# Side-chain requirements for a nanobody against the FtsQ POTRA domain

The target was the POTRA domain of the cell division protein FtsQ from Corynebacterium glutamicum: LKVGNIEVTGATRTDPDQVLEVSGIVEGENLFRVDATAAGQNIVELPWVKSVTVNRALPSTITVELTER

The starting binder was a nanobody (VHH): QVQLQESGGGLVQAGGSLRLSCAASGTISNIDLMGWYRQAPGKEREFVATISIRGRTKYADSVKGRFTISRDNAKNTVYLQMNSLKPEDTAVYYCAVRWLERGPPVRVRAYWGQGTQVTVSS

This is the structural model for those sequences.
């Protein structure tokens, strides 16, 4: 299975292109080789991010859900 | 909306070099990531290299140290310098650009080039 879709929610003060950049997640990589924990750790370091959840939604979607400060 | 114009593919002997380029044009609001993917006969398309608008790069392990990705943001153009080519690098190479469809949720969208053949002979 490959990453085919990426969706970001909760990014109002945070630029969603920064979220995607620090996540390291790219389309076409193996879905199960995506390190969702590392992606979340990188994203939570952004200034306005209080918490983040990075999930796999089969068959091909990564979801990134932010809560901002 | 987005048109991708690829160039630079061809036939080369092992150990040789090629430079691919891909210019993105048309109406697109946010080109976030540009990159290269490849598909060898009988295999799935695989990630090769990407570069963000801020210059952050990512490479597949199989090409790291041999391939270099760069971009010119003013021209919306991405380049792939391929050195020390091996027969295993033979594939159709696809340019891809990533853009963000803003809204709840923000969705990542991609445009793909038509592909350019790279053939590395032994």
């Amino acid at each position: 299975l490959k990453v085919g879709n990426i969706e970001v929610t909760g990014a109002t003060r945070t630029d969603p292109d920064q979220v995607l950049e620090v996540s390291g997640i790219v389309e076409g990589e193996n879905l199960f080789r995506v390190d969702a924990t590392a992606a979340g750790q990188n994203i939570v370091e952004l200034p306005w991010v209080k918490s983040v959840t990075v999930n796999r939604a089969l068959p091909s979607t990564i979801t990134v859900e932010l809560t901002e400060r | 909306q987005v048109q991708l114009q690829e160039s630079g593919g061809g036939l080369v002997q092992a150990g040789g070099s090629l430079r691919l380029s891909c210019a993105a044009s048309g109406t697109i609001s946010n080109i976030d990531l540009m990159g290269w993917y490849r598909q060898a006969p009988g295999k799935e398309r695989e990630f090769v290299a990407t570069i963000s608008i801020r210059g952050r790069t990512k490479y597949a392990d199989s090409v790291k140290g041999r391939f270099t990705i760069s971009r010119d943001n003013a021209k919306n153009t991405v380049y792939l310098q391929m050195n020390s080519l091996k027969p295993e690098d033979t594939a159709v190479y696809y340019c891809a650009v990533r853009w963000l469809e803003r809204g709840p949720p923000v969705r990542v969208r991609a445009y793909w080039g038509q592909g350019t053949q790279v053939t590395v002979s032994s």

The site comprised a target strand (N5 to T9), a helical stretch (P16 to V22) and neighbouring loops containing D15 and G24 to E29. The binder's CDR3 ran along the strand, CDR2 faced the helix, and framework residues met the loop around E27. Numbering is sequential along each chain, not by an antibody scheme, and all substitutions are in the binder. Every structure and effect on binding reported here came from computation rather than experiment.

## Contacts with the helix

With R54E+R102N installed, the binder was predicted to be inferior to the starting design. In CDR2, R54 had formed salt bridges with target D17 and E21, while R102 in CDR3 had paired with target D15. The variant could not be placed reliably. Losing positive charges and adding a negative one beside an acidic surface was a plausible cause, although the substitutions were not separated.

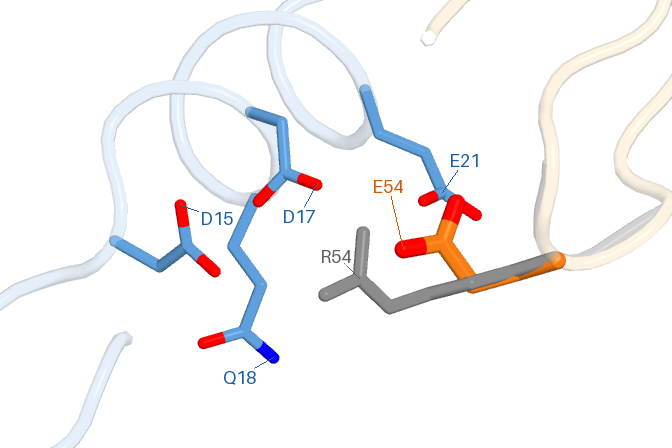
R54E, with the variant laid onto the earlier design's pose, showing the old side chain in gray, the new in orange, and target D15, D17, Q18 and E21 in blue. Each close-up shows one of several predicted models, with close polar atoms joined by dashes; some don't hold up in repeat predictions, and the text doesn't count them.

Grafting S52N+L100A onto the starting design loosened its predicted grip. S52 in CDR2 had hydrogen-bonded to target E21, and L100 in CDR3 had rested against target P16, D17 and L20. No dependable pose emerged. Alanine would offer less nonpolar surface and asparagine would need more room, but neither could be blamed individually.

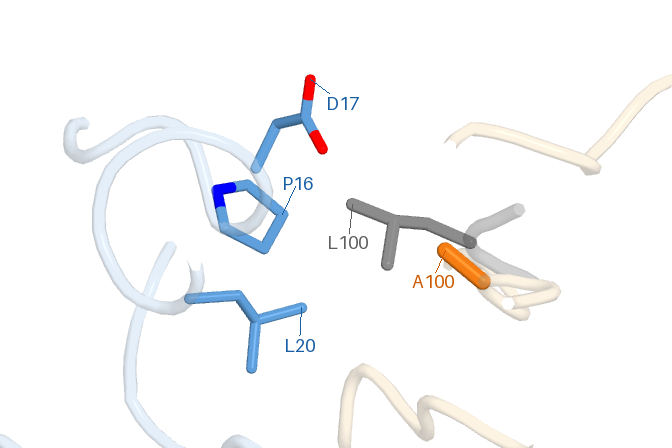
L100A with target P16, D17 and L20.

## CDR3 along the strand and the E27 loop

The binder bearing A110Q was predicted to stick better than the starting design. Alanine had made no lasting contact, whereas the longer glutamine reached target E27, probably extending the interface without adding charge. A110Q was carried forward.

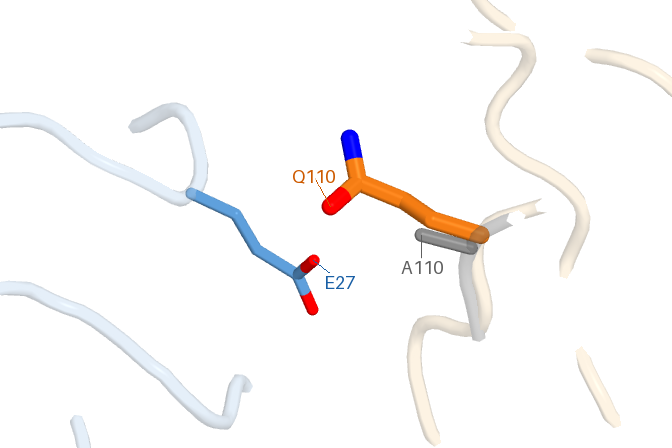
A110Q with target E27.

R107V gave an inferior binder in the model and was dropped. Arginine had formed a salt bridge with E7 on the target strand, but valine only grazed I6 and E7. Salt bridges gained elsewhere, including binder E44 with target K2, apparently did not compensate.

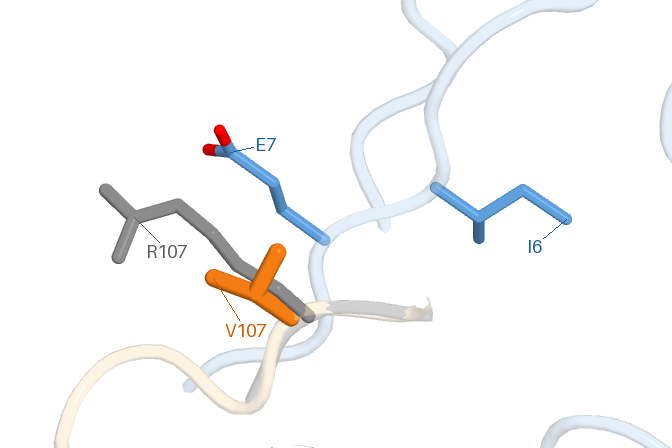
R107V with target I6 and E7.

Introducing Q110R weakened the computed grip, so glutamine stayed. Arginine still lay against target E27 but formed no salt bridge with it, while binder R98 did. Binder D61 also lost its pairing with target R33. A second positive charge near E27 may have had little to offer.

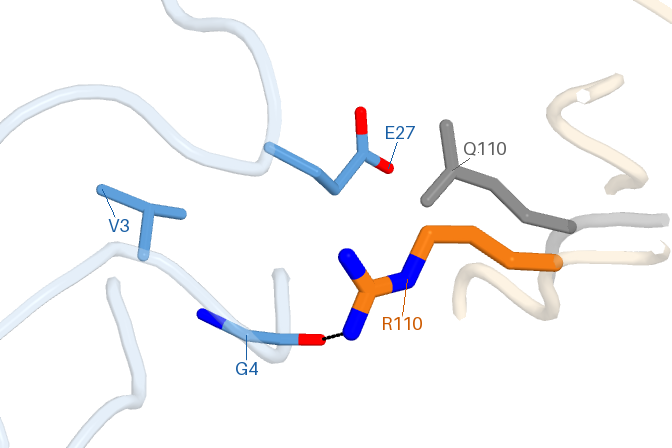
Q110R with target V3, G4 and E27.

The variant carrying P105V was expected to hold the target better than the best design so far, and replaced it. Proline had touched target E7, and valine covered T9 as well. Its branched side chain, well suited to extended backbones, probably fitted the strand more fully.

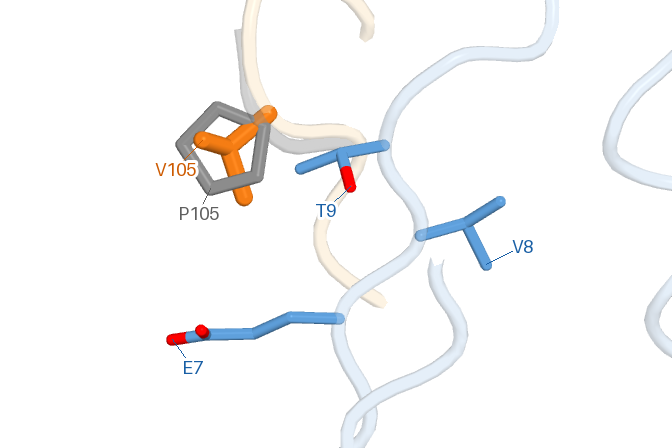
P105V with target E7, V8 and T9.

## The helix face and the adjoining strand

With L100D installed, the binder was predicted to be inferior, and leucine was kept. Packing against target P16, D17 and L20 gave way to a carboxylate close to that of D17. Lost nonpolar contact and charge repulsion probably both contributed.

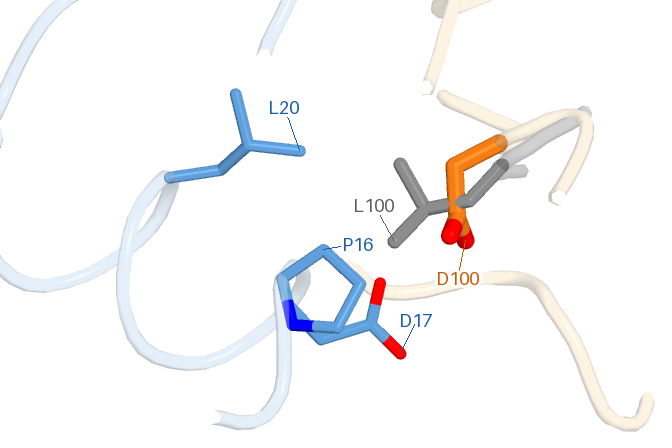
L100D with target P16, D17 and L20.

Grafting I53R onto the best design so far improved its modelled grip, and the substitution was retained. Neither side chain at this CDR2 position touched the target consistently, though binder R102 replaced R54 as the partner of target D17. The contacts did not explain the gain; longer-range attraction to the acidic helix was one possibility.

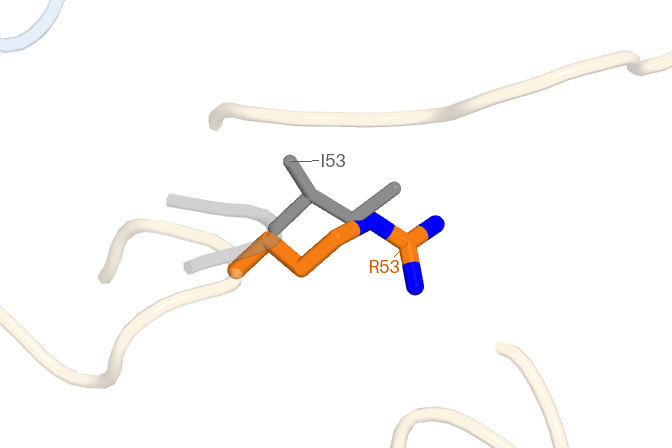
I53R, with no target residue close enough to be drawn.

The binder bearing V105A was predicted to stick less well and was set aside. Valine's packing on target E7 and T9 shrank to glancing contact with V8 and T9, and binder L100 and R102 lost touch with target P16. Like the proline comparison, this suggested that coverage of the strand mattered.

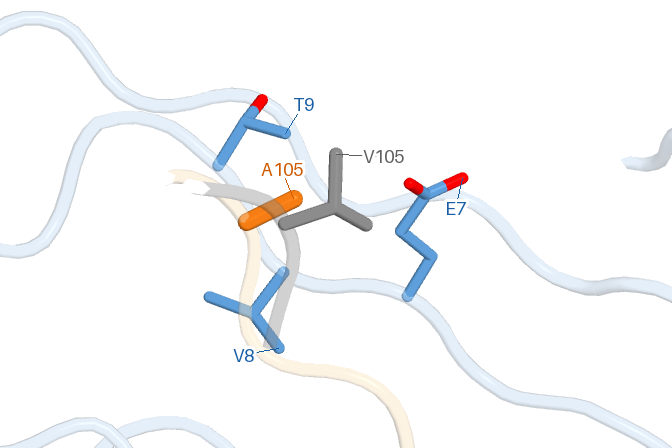
V105A with target E7, V8 and T9.

## CDR3 and the acidic loops

R98M made the predicted binder far inferior and was rejected. At the base of CDR3, arginine had hydrogen-bonded to the backbone of target I25 and formed a salt bridge with E27. Methionine is long but can supply neither interaction, which may explain why no reliable pose was found.

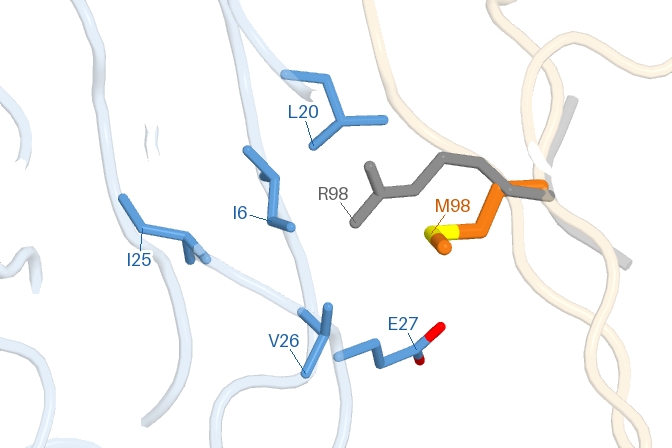
R98M with target I6, L20, I25, V26 and E27.

Introducing R102A greatly loosened the computed grip, so arginine remained. It had paired with target D15 and D17 and lain against P16, whereas alanine made no stable contact. Binder R53 and R54 took up D17, but nothing replaced the link to D15, suggesting a need for a long, positive side chain here.

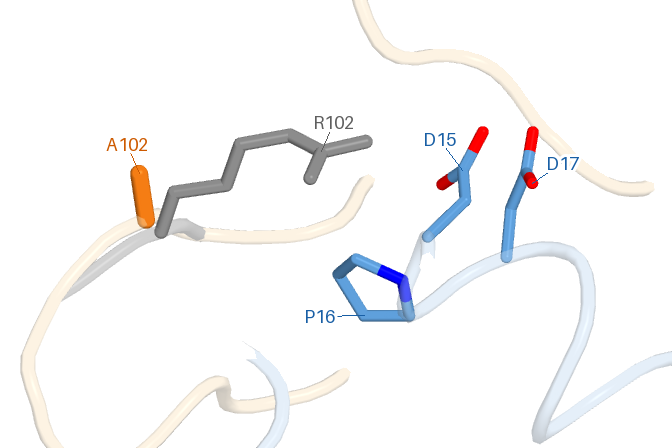
R102A with target D15, P16 and D17.

The variant carrying R98Y was expected to stick far worse and was discarded. Tyrosine exchanged arginine's bonds to target I25 and E27 for packing and a backbone hydrogen bond at V26. The pose shifted, and binder Y37 lost its hold on target E27. The neutral ring seemed unable to preserve the original arrangement.

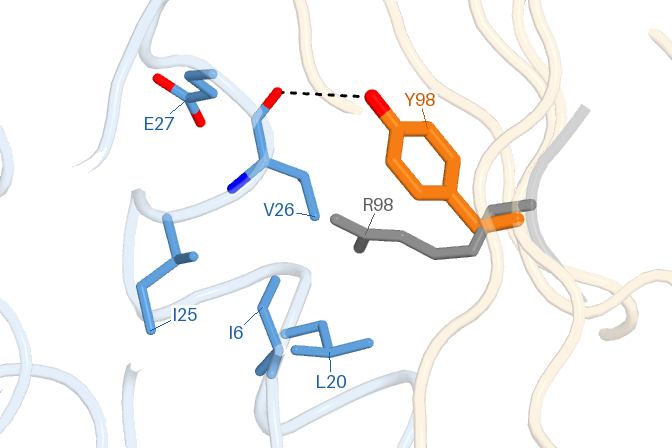
R98Y with target I6, L20, I25, V26 and E27.

## Between the helix and the strand edge

With D32N+V108T installed, the binder was predicted to be superior, and both substitutions were carried forward. In CDR1, D32 had sat near the like charge of target E21, whereas neutral asparagine hydrogen-bonded to the side chain and backbone of D17. In CDR3, threonine kept valine's backbone pairing with target I6 and its packing on I6 and L20, lost contact with E27, and added a hydrogen bond to the I6 backbone. Either substitution, or both, could have produced the gain.

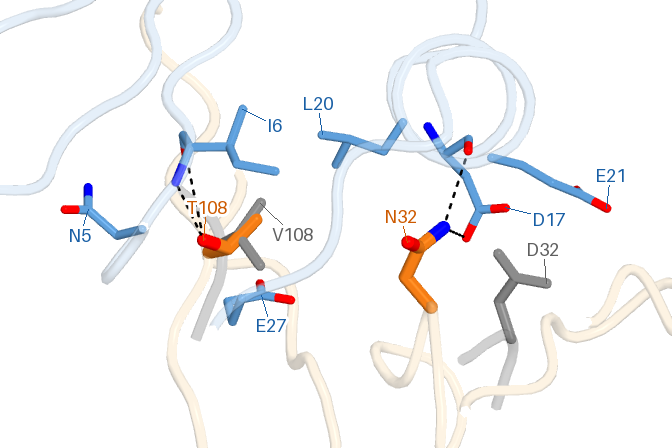
D32N+V108T with target N5, I6, D17, L20, E21 and E27.

Adding V106I left the modelled grip essentially unchanged, and valine was kept. Both residues paired through their backbone with target V8 and leaned on P16, so the extra carbon apparently contributed little.

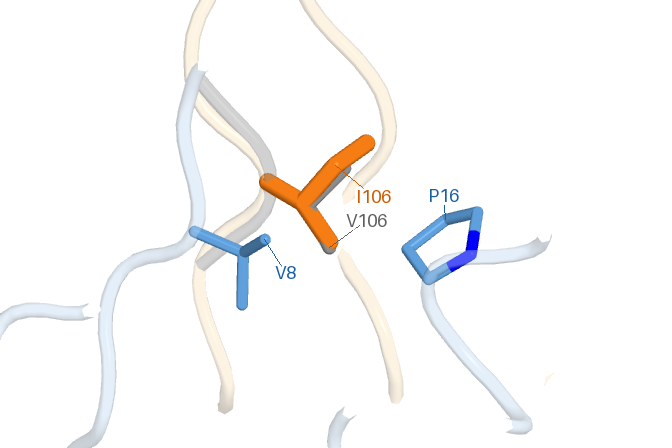
V106I with target V8 and P16.

## Charged and polar contacts across the site

The binder bearing R54K was predicted to stick about as well as the best design so far, which stood. Arginine's salt bridge with target E21 dwindled to a marginal lysine contact, but binder R56 formed its own bridge to E21, perhaps compensating.

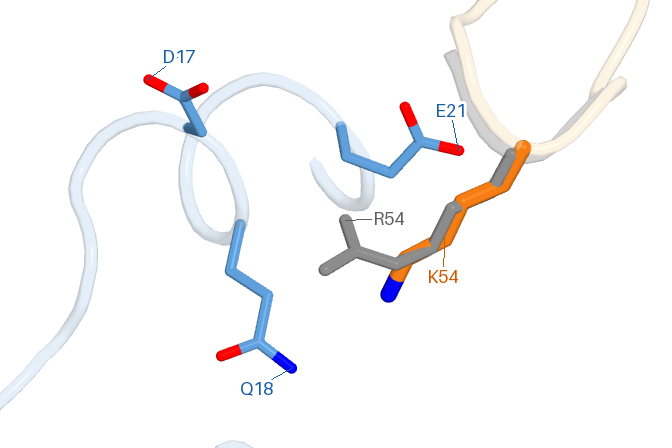
R54K with target D17, Q18 and E21.

R98K produced a far inferior binder in the model and was rejected. Lysine kept the hydrogen bond to the target I25 backbone and still touched E27, but lost the salt bridge, while binder T108 ceased packing on target I6. Charge alone seemed insufficient: arginine's broad guanidinium group may be needed to engage I25 and E27 together.

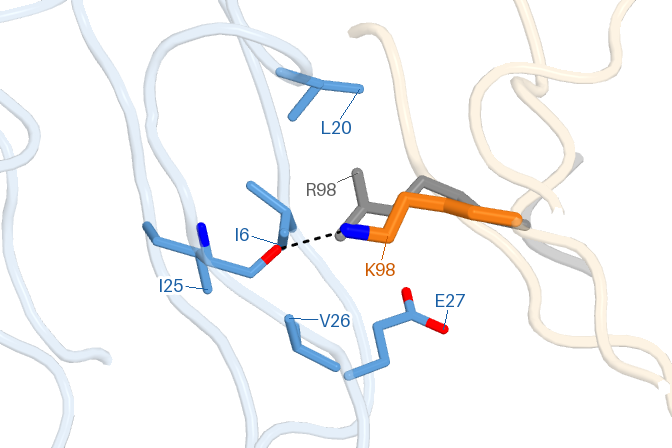
R98K with target I6, L20, I25, V26 and E27.

Introducing R102K made little difference to the computed grip and was not adopted. The salt bridge moved from target D15 to D17. Given the result with alanine, this suggested that position 102 needed a positive charge but could use either aspartate.

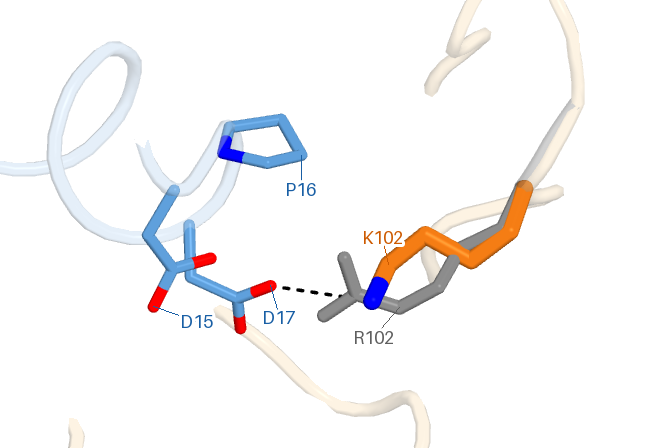
R102K with target D15, P16 and D17.

The variant carrying S52A was expected to hold about equally well, so serine stayed. Alanine lost the hydrogen bond to target E21 but still packed against it. The hydroxyl appeared dispensable, which left open whether the larger asparagine had been harmful earlier.

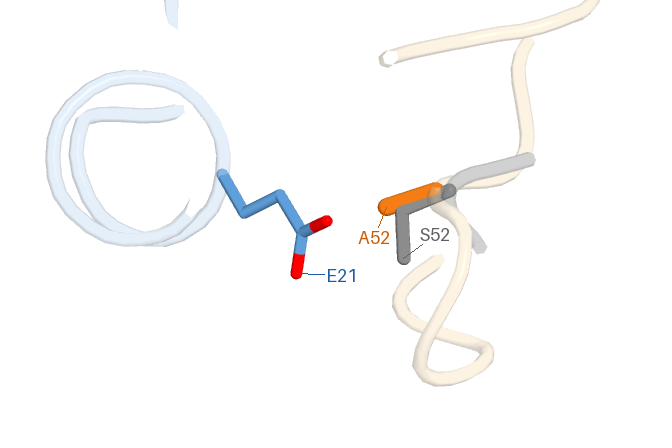
S52A with target E21.

With R98Y installed again, now alongside N32 and T108, the binder was predicted to be far inferior and was discarded. Tyrosine packed against target V26 and E27 and hydrogen-bonded to the E27 backbone, but the I25 bond and the salt bridge were gone. Aromatic packing again appeared a poor substitute.

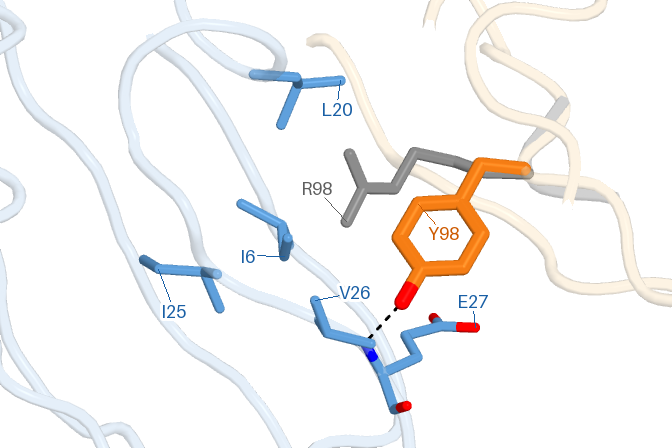
R98Y with target I6, L20, I25, V26 and E27.

## The complete interface

The best design overall carried D32N+I53R+P105V+V108T+A110Q and had this sequence: QVQLQESGGGLVQAGGSLRLSCAASGTISNINLMGWYRQAPGKEREFVATISRRGRTKYADSVKGRFTISRDNAKNTVYLQMNSLKPEDTAVYYCAVRWLERGPVVRTRQYWGQGTQVTVSS

It was predicted to bind far better than the starting design, with a confidently modelled interface.

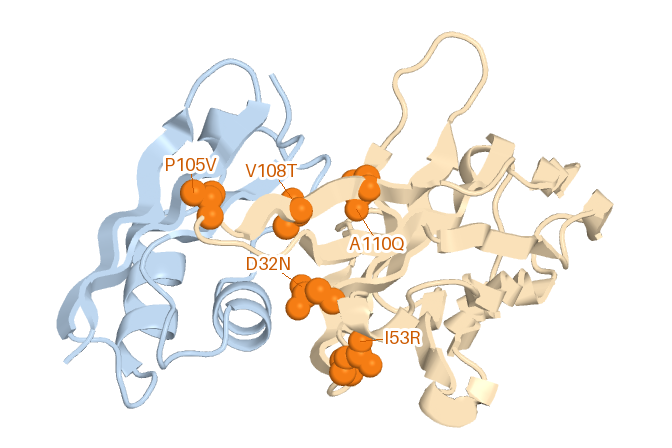
The final complex, with the target in pale blue, the binder in pale orange and side chains differing from the start as orange spheres.

The predictions favored a binder that met this acidic surface with precisely placed positive charges. Position 98 needed arginine to engage target I25 and E27, as methionine, tyrosine and even lysine were much poorer. Position 102 accepted arginine or lysine facing target D15 or D17, and arginine was preferred to valine at 107, opposite target E7. CDR2 was more forgiving, tolerating lysine at 54 and alanine at 52, while arginine at 53 helped for uncertain reasons.

Along the target strand, the favored design paired its backbone at 106 and 108 with V8 and I6. Valine suited 105, valine or isoleucine suited 106, and leucine at 100 supplied nonpolar contact with the helix. Asparagine at 32 and threonine at 108 were favored as a pair. Binder Y37, F47 and K58 also held the target loop from G24 to E29, but were never varied.

The predictions argued against acidic side chains near target D17 and E21, and against trimming positions 102, 105 or 107 to shorter residues. Nor was added positive charge always useful, since neutral glutamine was preferred to arginine at 110, beside target E27.